# A minibinder against S-adenosylmethionine decarboxylase

The starting design was a 68-residue minibinder that laid three strands against S-adenosylmethionine decarboxylase, meeting a helix and the terminal strand of the target. All structures and binding effects described here were computed, not measured.

Target sequence: MKNIAPEIFRQRLMVEGFYTITVTREKLDTYLRELAQHLELKIYGDPIIFSPASGMGKEENQGFDAFVPLIDSGISAYVWSAHKFFSIVIYTCKGFDEGKAIAYTKDFFKTTVDVEMMSF

Starting binder: SLLERRYRLVGPSEQEGAGGKRIFQVKAERRDDPSVRRSHVWTASTEAERAAARARMLALADELRRQQ

The two are predicted to dock like this:
């Protein structure tokens, strides 16, 4: 991917995998706040969490769409409850430790199958 | 996967993580686009777990070196 704005620092990490815990709105709120804290990224406002199931009527669409605004960008998270699948993106203009992000995510969600990740 | 020939080893690394855990990592970048990176991460708490995680980290790094 060409860096068309090299003067603007950007770090982006996608992590996805399968969780073994029960993920609720409260758990996801906690995850987003604690992840930001562990990465030394300051949140700008409360996590915004929606559940598509409340409006869609299909069991297979149950889950969450979530975002926490950071002073230095944001973290988005998507959860498919029927599949126990999560996918998150950390997008920052401040550097963060990707190893810590992946390690914390694996620990929080109690993954048993390895997560997939890509920085871009 | 990291074992695909199109990835170049950036390196193995270790660091302290939260809650008494140590983090072991292998990072690689795509040869045709270094902005695309992948990694594999292990965490370990006990001395035995750390030795096992380190061995897995070094084995993957060695495999990637052989493919370069």
């Amino acid at each position: 991917m060409k860096n068309i704005a090299p003067e603007i620092f950007r770090q982006r990490l996608m992590v996805e995998g399968f969780y073994t815990i029960t993920v609720t709105r409260e758990k996801l709120d906690t995850y987003l706040r604690e992840l930001a804290q562990h990465l030394e990224l300051k949140i700008y406002g409360d996590p915004i969490i929606f559940s598509p199931a409340s409006g869609m009527g299909k069991e297979e669409n149950q889950g969450f769409d979530a975002f926490v605004p950071l002073i230095d960008s944001g973290i988005s998270a998507y959860v498919w409850s029927a599949h126990k699948f999560f996918s998150i993106v950390i997008y920052t203009c401040k550097g963060f430790d990707e190893g810590k992000a992946i390690a914390y995510t694996k620990d929080f969600f109690k993954t048993t199958v390895d997560v997939e990740m890509m920085s871009f | 996967s990291l074992l695909e020939r199109r990835y170049r080893l950036v390196g193995p690394s270790e660091q302290e993580g939260a809650g008494g855990k140590r983090i072991f990592q292998v990072k690689a970048e795509r040869r045709d686009d270094p902005s695309v990176r992948r990694s594999h991460v292990w965490t370990a708490s006990t001395e035995a777990e750390r030795a096992a995680a380190r061995a897995r980290m070094l084995a993957l790094a060695d495999e990637l070196r052989r493919q370069q």

The binder's third strand made most of the contacts. Its Arg37 paired backbone to backbone with target Ser119 and formed a salt bridge with target Glu98, while its Val41 and Thr43 rested on the target helix around Ala103. From the other strands, binder Gln15, Lys21 and Ile23 reached that helix and the loop before it.

Each step made several substitutions in the template, the best binder so far, and was compared with it.

## The third strand and its neighbors

Step 1 changed Arg37 to Leu and His40 to Ser, and was far inferior by the score. No reliable binding arrangement was predicted, so only the old contacts offer clues. Leucine could not replace the salt bridge to target Glu98, and serine may have been too short to keep histidine's hydrogen bond to target Asp114.

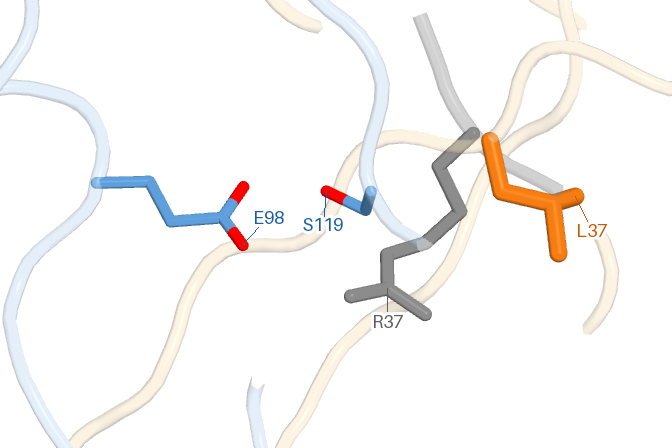
Arg37 to Leu near target Glu98 and Ser119, with the old side chain gray, the new one orange and target residues blue. Dashes in these pictures mark polar contacts in a single prediction; the description keeps to bonds found in a majority of the models.

Step 2 combined Lys21 to Pro, Gln25 to Glu, Ser35 to Gln and Ser39 to Ala. It scored as far inferior, with its placement uncertain. Proline removed a salt bridge to target Asp107 and, lacking a backbone NH, may have distorted the second strand. Binder Ser39 had rested on target Met117, while positions 25 and 35 had only grazed the target.

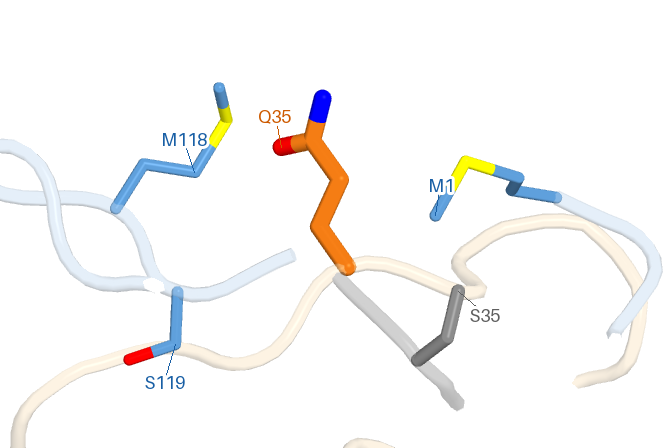
Ser35 to Gln, laid onto the template's pose, near target Met1, Met118 and Ser119.

Step 3, with Gln15 to Lys, Ile23 to Tyr, His40 to Asn and Val41 to Trp, was far inferior and yielded no dependable complex. Binder Ile23 had fitted against target Gly99, Lys100 and Ala103, and binder Val41 against target Ile102 and Ala103. Two large rings may have crowded the helix, although the hydrogen bonds from binder positions 15 and 40 were also at risk.

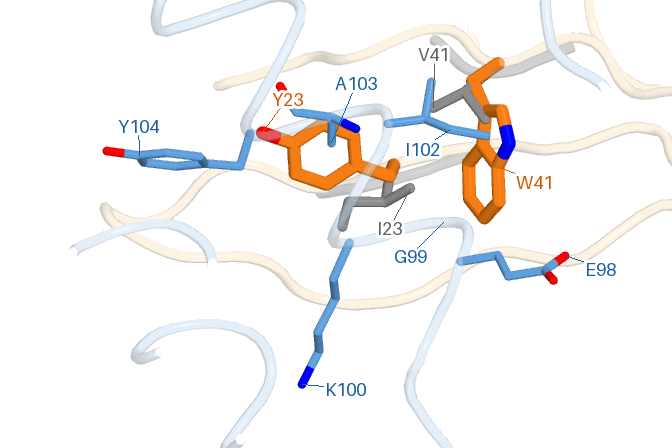
Val41 to Trp and Ile23 to Tyr, overlaid on the template's pose, beside target Gly99, Lys100, Ile102 and Ala103.

In step 4, Gln15 to Glu, Gly19 to Asn, Lys21 to Arg and Glu29 to Arg gave a far inferior score. The binder could not be placed with confidence. Its Gln15 had hydrogen-bonded to target Asp97, which would tend to repel a glutamate. Arginine kept the charge facing target Asp107 but altered its shape, and binder positions 19 and 29 had made no lasting contact.

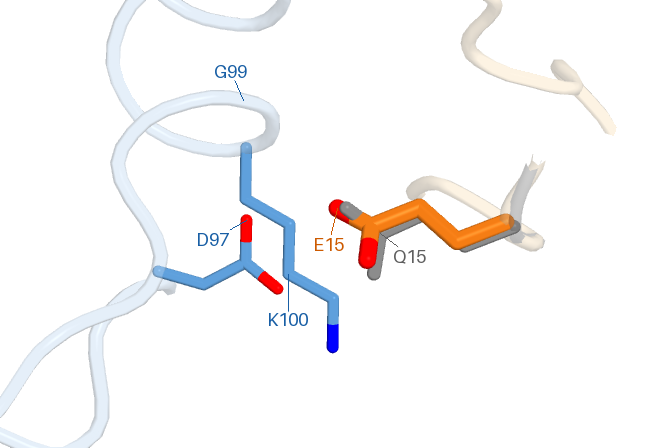
Gln15 to Glu, laid onto the template's pose, near target Asp97, Gly99 and Lys100.

Step 5 paired Ser35 to Ala with Arg38 to Val and was far inferior by the score, with no clear docking. Binder Ser35, in the loop before the third strand, had hardly met the target. The likelier cost was removing the salt bridge from binder Arg38 to target Glu116.

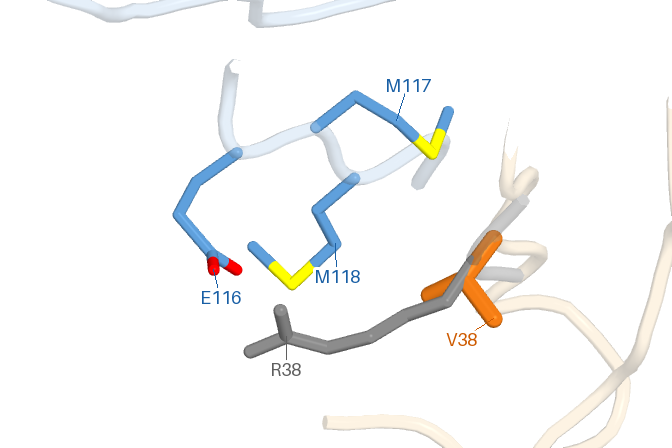
Arg38 to Val, overlaid on the template's pose, near target Glu116, Met117 and Met118.

Step 6 tried Ser35 to Phe and Arg38 to Trp. The score was far inferior and the complex again uncertain. Like valine, tryptophan offered no charge to target Glu116, suggesting that added bulk did not compensate, though the phenylalanine could have contributed too.

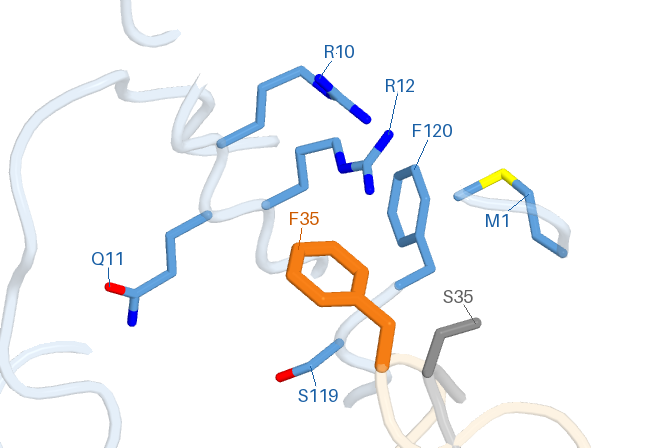
Ser35 to Phe, laid onto the template's pose, near target Met1, Arg12, Ser119 and Phe120.

## Across the target helix and terminal strand

Glu16 to Met, Ala18 to Tyr and Ile23 to Met made up step 7, which scored as far inferior and lacked a trustworthy placement. The first two positions, on the first strand, had only brushed target Lys100 and His38. Flexible methionine may have fitted target Ala103 less snugly than branched isoleucine, or tyrosine may have been too large.

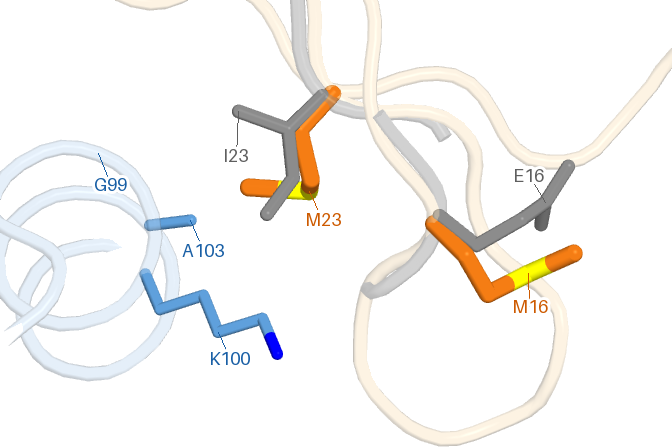
Ile23 to Met and Glu16 to Met, overlaid on the template's pose, near target Gly99, Lys100 and Ala103.

Step 8 introduced Val36 to Ile, Arg38 to Lys, His40 to Arg and Val41 to Tyr. It was far inferior, and no convincing complex emerged. The first three were chemically reasonable for their target partners, Met118, Glu116 and Asp114. Suspicion therefore fell on the ring at binder position 41, close against the helix.

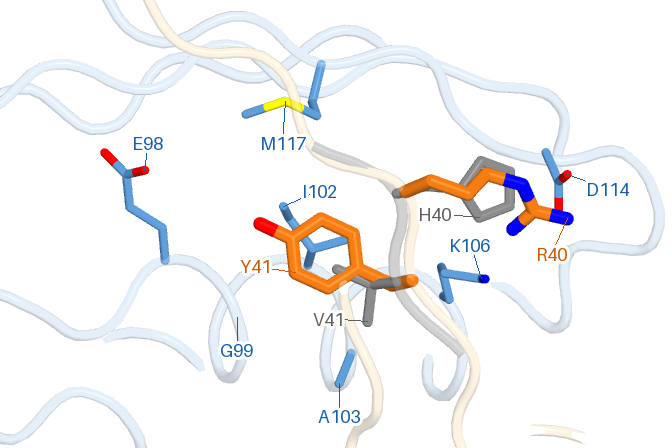
Val41 to Tyr and His40 to Arg, laid onto the template's pose, near target Ile102, Ala103, Lys106 and Asp114.

For step 9, Gln15 to Asn, Gln25 to Leu, Arg38 to Met and Trp42 to Phe produced a far inferior score and a doubtful placement. Asparagine shortened the reach toward target Asp97, and methionine removed the charge facing target Glu116. Binder positions 25 and 42 had been marginal contacts.

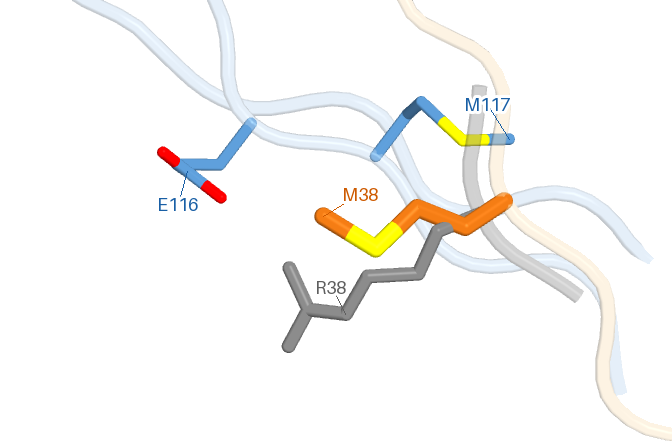
Arg38 to Met, overlaid on the template's pose, near target Glu116 and Met117.

Step 10 changed Gly19 to Asn and Ser39 to Ile, and was superior by the score. Serine had touched only target Met117, whereas isoleucine also packed against target Glu98 and Ile102, spanning strand and helix with nonpolar surface. This probably explained the gain, since loop position 19 still made no regular contact. Binder Lys21 drew closer to target Asp107, while the binder lost contacts with target Met1, Gly99 and Met118. Both substitutions entered the template.

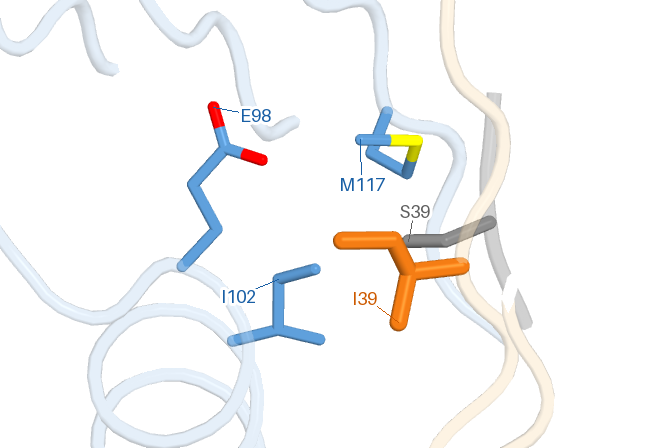
Ser39 to Ile among target Glu98, Ile102 and Met117.

Step 11, comprising Gln15 to Asp, Gln25 to His and Arg38 to Phe, scored as far inferior, without a reliable complex. As in step 4, an acid faced target Asp97, making repulsion plausible. Binder Arg38 now only skimmed target Met117, so a lost salt bridge could not explain this result.

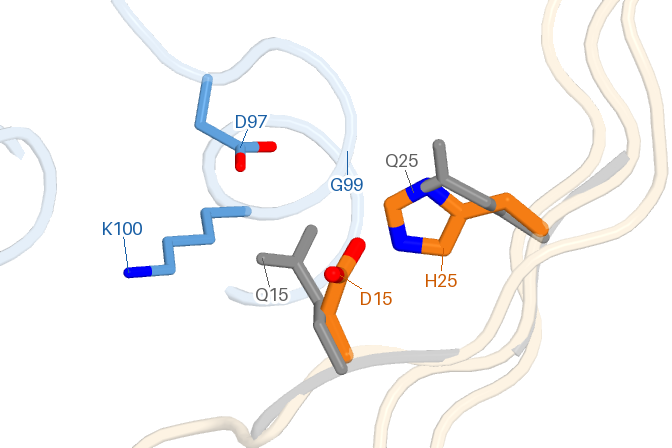
Gln15 to Asp and Gln25 to His, laid onto the template's pose, near target Asp97, Gly99 and Lys100.

## The first strand and the loop at position 35

Step 12 brought Gln15 to Arg, Ala18 to Pro and Ser35 to Arg, and was superior by the score. Binder Arg15 turned the hydrogen bond with target Asp97 into a salt bridge. Proline extended alanine's contact with target His38 to Lys100 and Tyr104. Binder Arg35 kept a backbone hydrogen bond to target Ser119 and reached the backbone of target Met1 and the side of Asn3, despite approaching the like charge of target Arg12. Any of the three could have helped, and all joined the template.

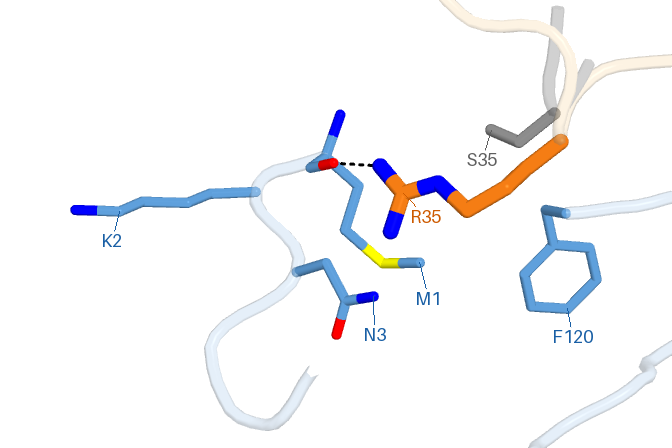
Ser35 to Arg beside target Met1, Lys2, Asn3 and Phe120.

In step 13, Lys21 to Arg, Ile23 to Val, Asp33 to Leu and Arg38 to Lys proved far inferior, leaving the placement unresolved. Valine may have reduced the packing on target Lys100 and Ala103. However, both basic replacements kept their charge and binder Asp33 had scarcely reached target Met1, so the contacts did not explain so large a drop.

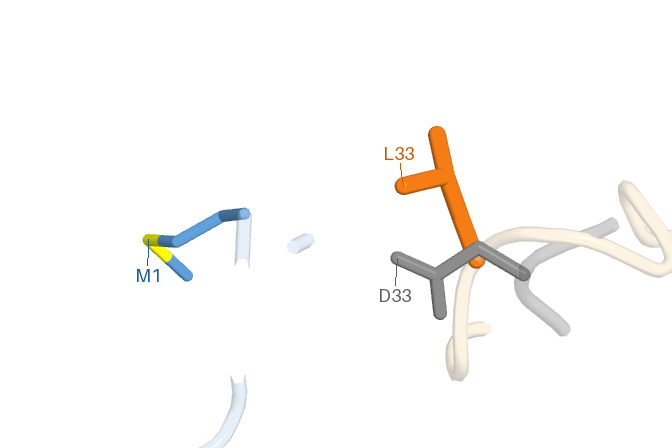
Asp33 to Leu, overlaid on the template's pose, near target Met1.

Step 14 made Arg35 to His and Thr43 to Met, and was inferior by the score. Histidine gave up arginine's contacts with target Met1 and Asn3 and only brushed Arg10, Ser119 and Phe120. Methionine added target Asp107 to the existing Ala103 contact, but binder Lys21 came near the like charge of target Lys110, and binder Arg37 lost a hydrogen bond to target Ser119. The losses apparently outweighed the extra packing.

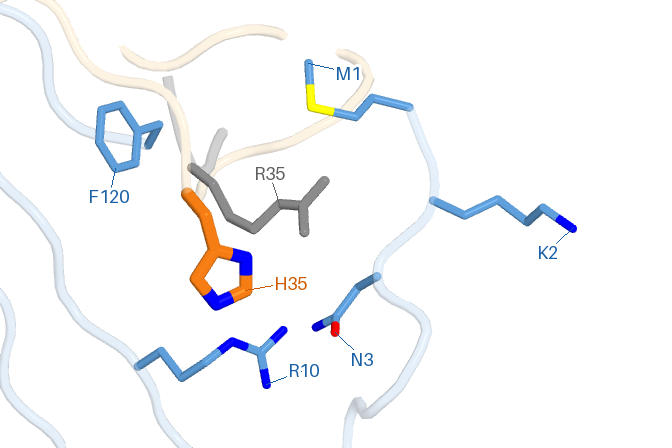
Arg35 to His near target Met1, Asn3, Arg10 and Phe120.

## Charged contacts around the sheet

With Lys21 to Arg, Gln25 to Asn and Arg37 to Leu, step 15 scored as far inferior and gave no credible docking. As in step 1, leucine removed the charge facing target Glu98. That was a likely cause, although Lys21 to Arg had also appeared only in much poorer designs.

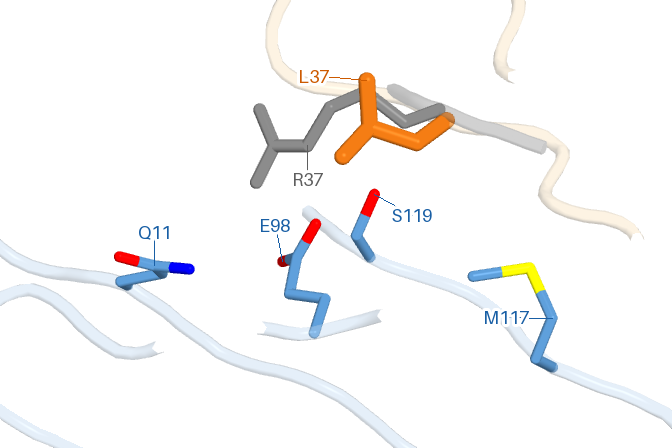
Arg37 to Leu, laid onto the template's pose, near target Gln11, Glu98, Met117 and Ser119.

Step 16 combined Arg6 to Asp, His40 to Lys, Ala48 to Glu and Gln67 to Arg, and was superior by the score. Binder His40 had by then lost its hold on target Asp114, and the longer, positive lysine both packed against it and formed a salt bridge. Binder Arg37 regained its backbone pairing with target Ser119, as two other hydrogen bonds to that residue lapsed. The other substitutions, in a loop and the binder's helix, made no steady target contact, so lysine was the probable contributor. All four passed into the template.

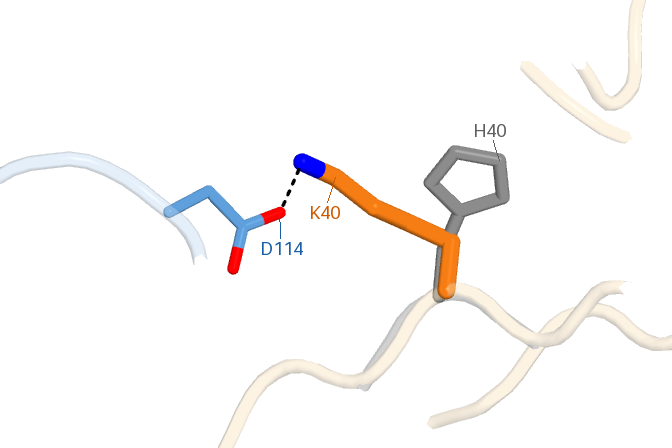
His40 to Lys beside target Asp114.

Step 17 tested Pro18 to Arg, Lys21 to Asp and Arg30 to Leu. Its score was far inferior and its binding arrangement uncertain. Aspartate put a negative charge opposite target Asp107, while arginine replaced a compact proline with a positive side chain near target Lys100. Either repulsion could have mattered, whereas binder Arg30 had merely grazed target Met1.

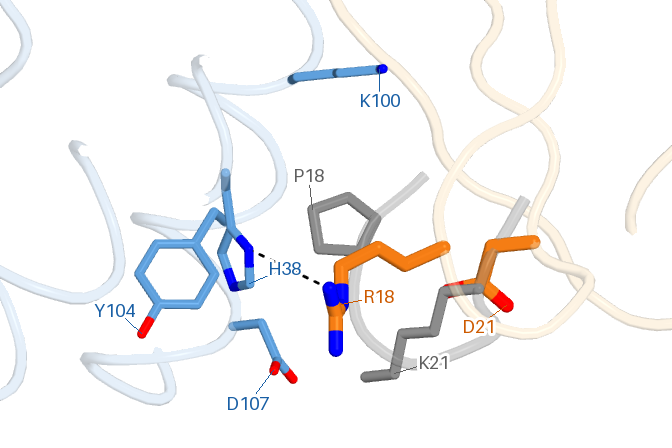
Pro18 to Arg and Lys21 to Asp near target His38, Lys100, Tyr104 and Asp107.

Step 18, with Lys21 to Tyr, Asp33 to Ser, Arg35 to Asn and Val41 to Ile, was far inferior by the score and could not be docked reliably. Tyrosine could not form the salt bridge to target Asp107, and asparagine probably fell short of target Met1 and Asn3. Even isoleucine's extra carbon may have crowded target Gly99, Ile102 and Ala103.

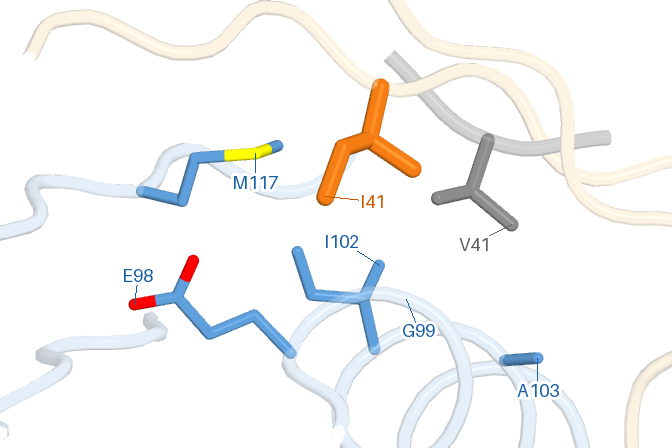
Val41 to Ile near target Glu98, Gly99, Ile102 and Ala103.

## The resulting interface

The best design came from step 16 and retained the substitutions of steps 10 and 12. It was far superior to the start by the score, with a confidently predicted interface.

Final binder: SLLERDYRLVGPSEREGPNGKRIFQVKAERRDDPRVRRIKVWTASTEEERAAARARMLALADELRRRQ

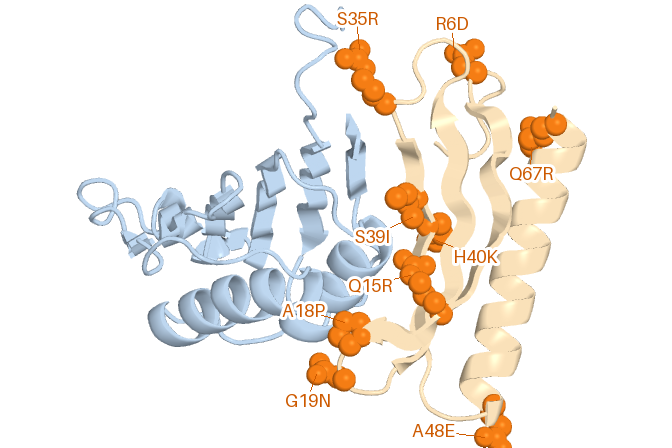
The whole final complex, with the target pale blue, the binder pale orange and side chains that differ from the start as orange spheres.

The predictions favored a third strand paired with target Ser119 and a compact nonpolar core. In that core, binder Ile39 spanned target Ile102 and Met117, binder Ile23, Val41 and Thr43 surrounded target Ala103, and binder Pro18 met target His38 and Tyr104.

Around it, they favored positive side chains facing the target's acids: binder Arg15 for Asp97, Arg37 for Glu98, Lys21 for Asp107 and Lys40 for Asp114. Arginine also suited binder positions 35 and 38, where it reached the backbone of target Met1 and Met117.

Substitutions never came singly, so these preferences remain inferences. The predictions argued against acids at binder positions 15 and 21, aromatic rings at 23 and 41, and replacing Lys21, Arg37 or Arg38, even with a similar charge in the cases tried.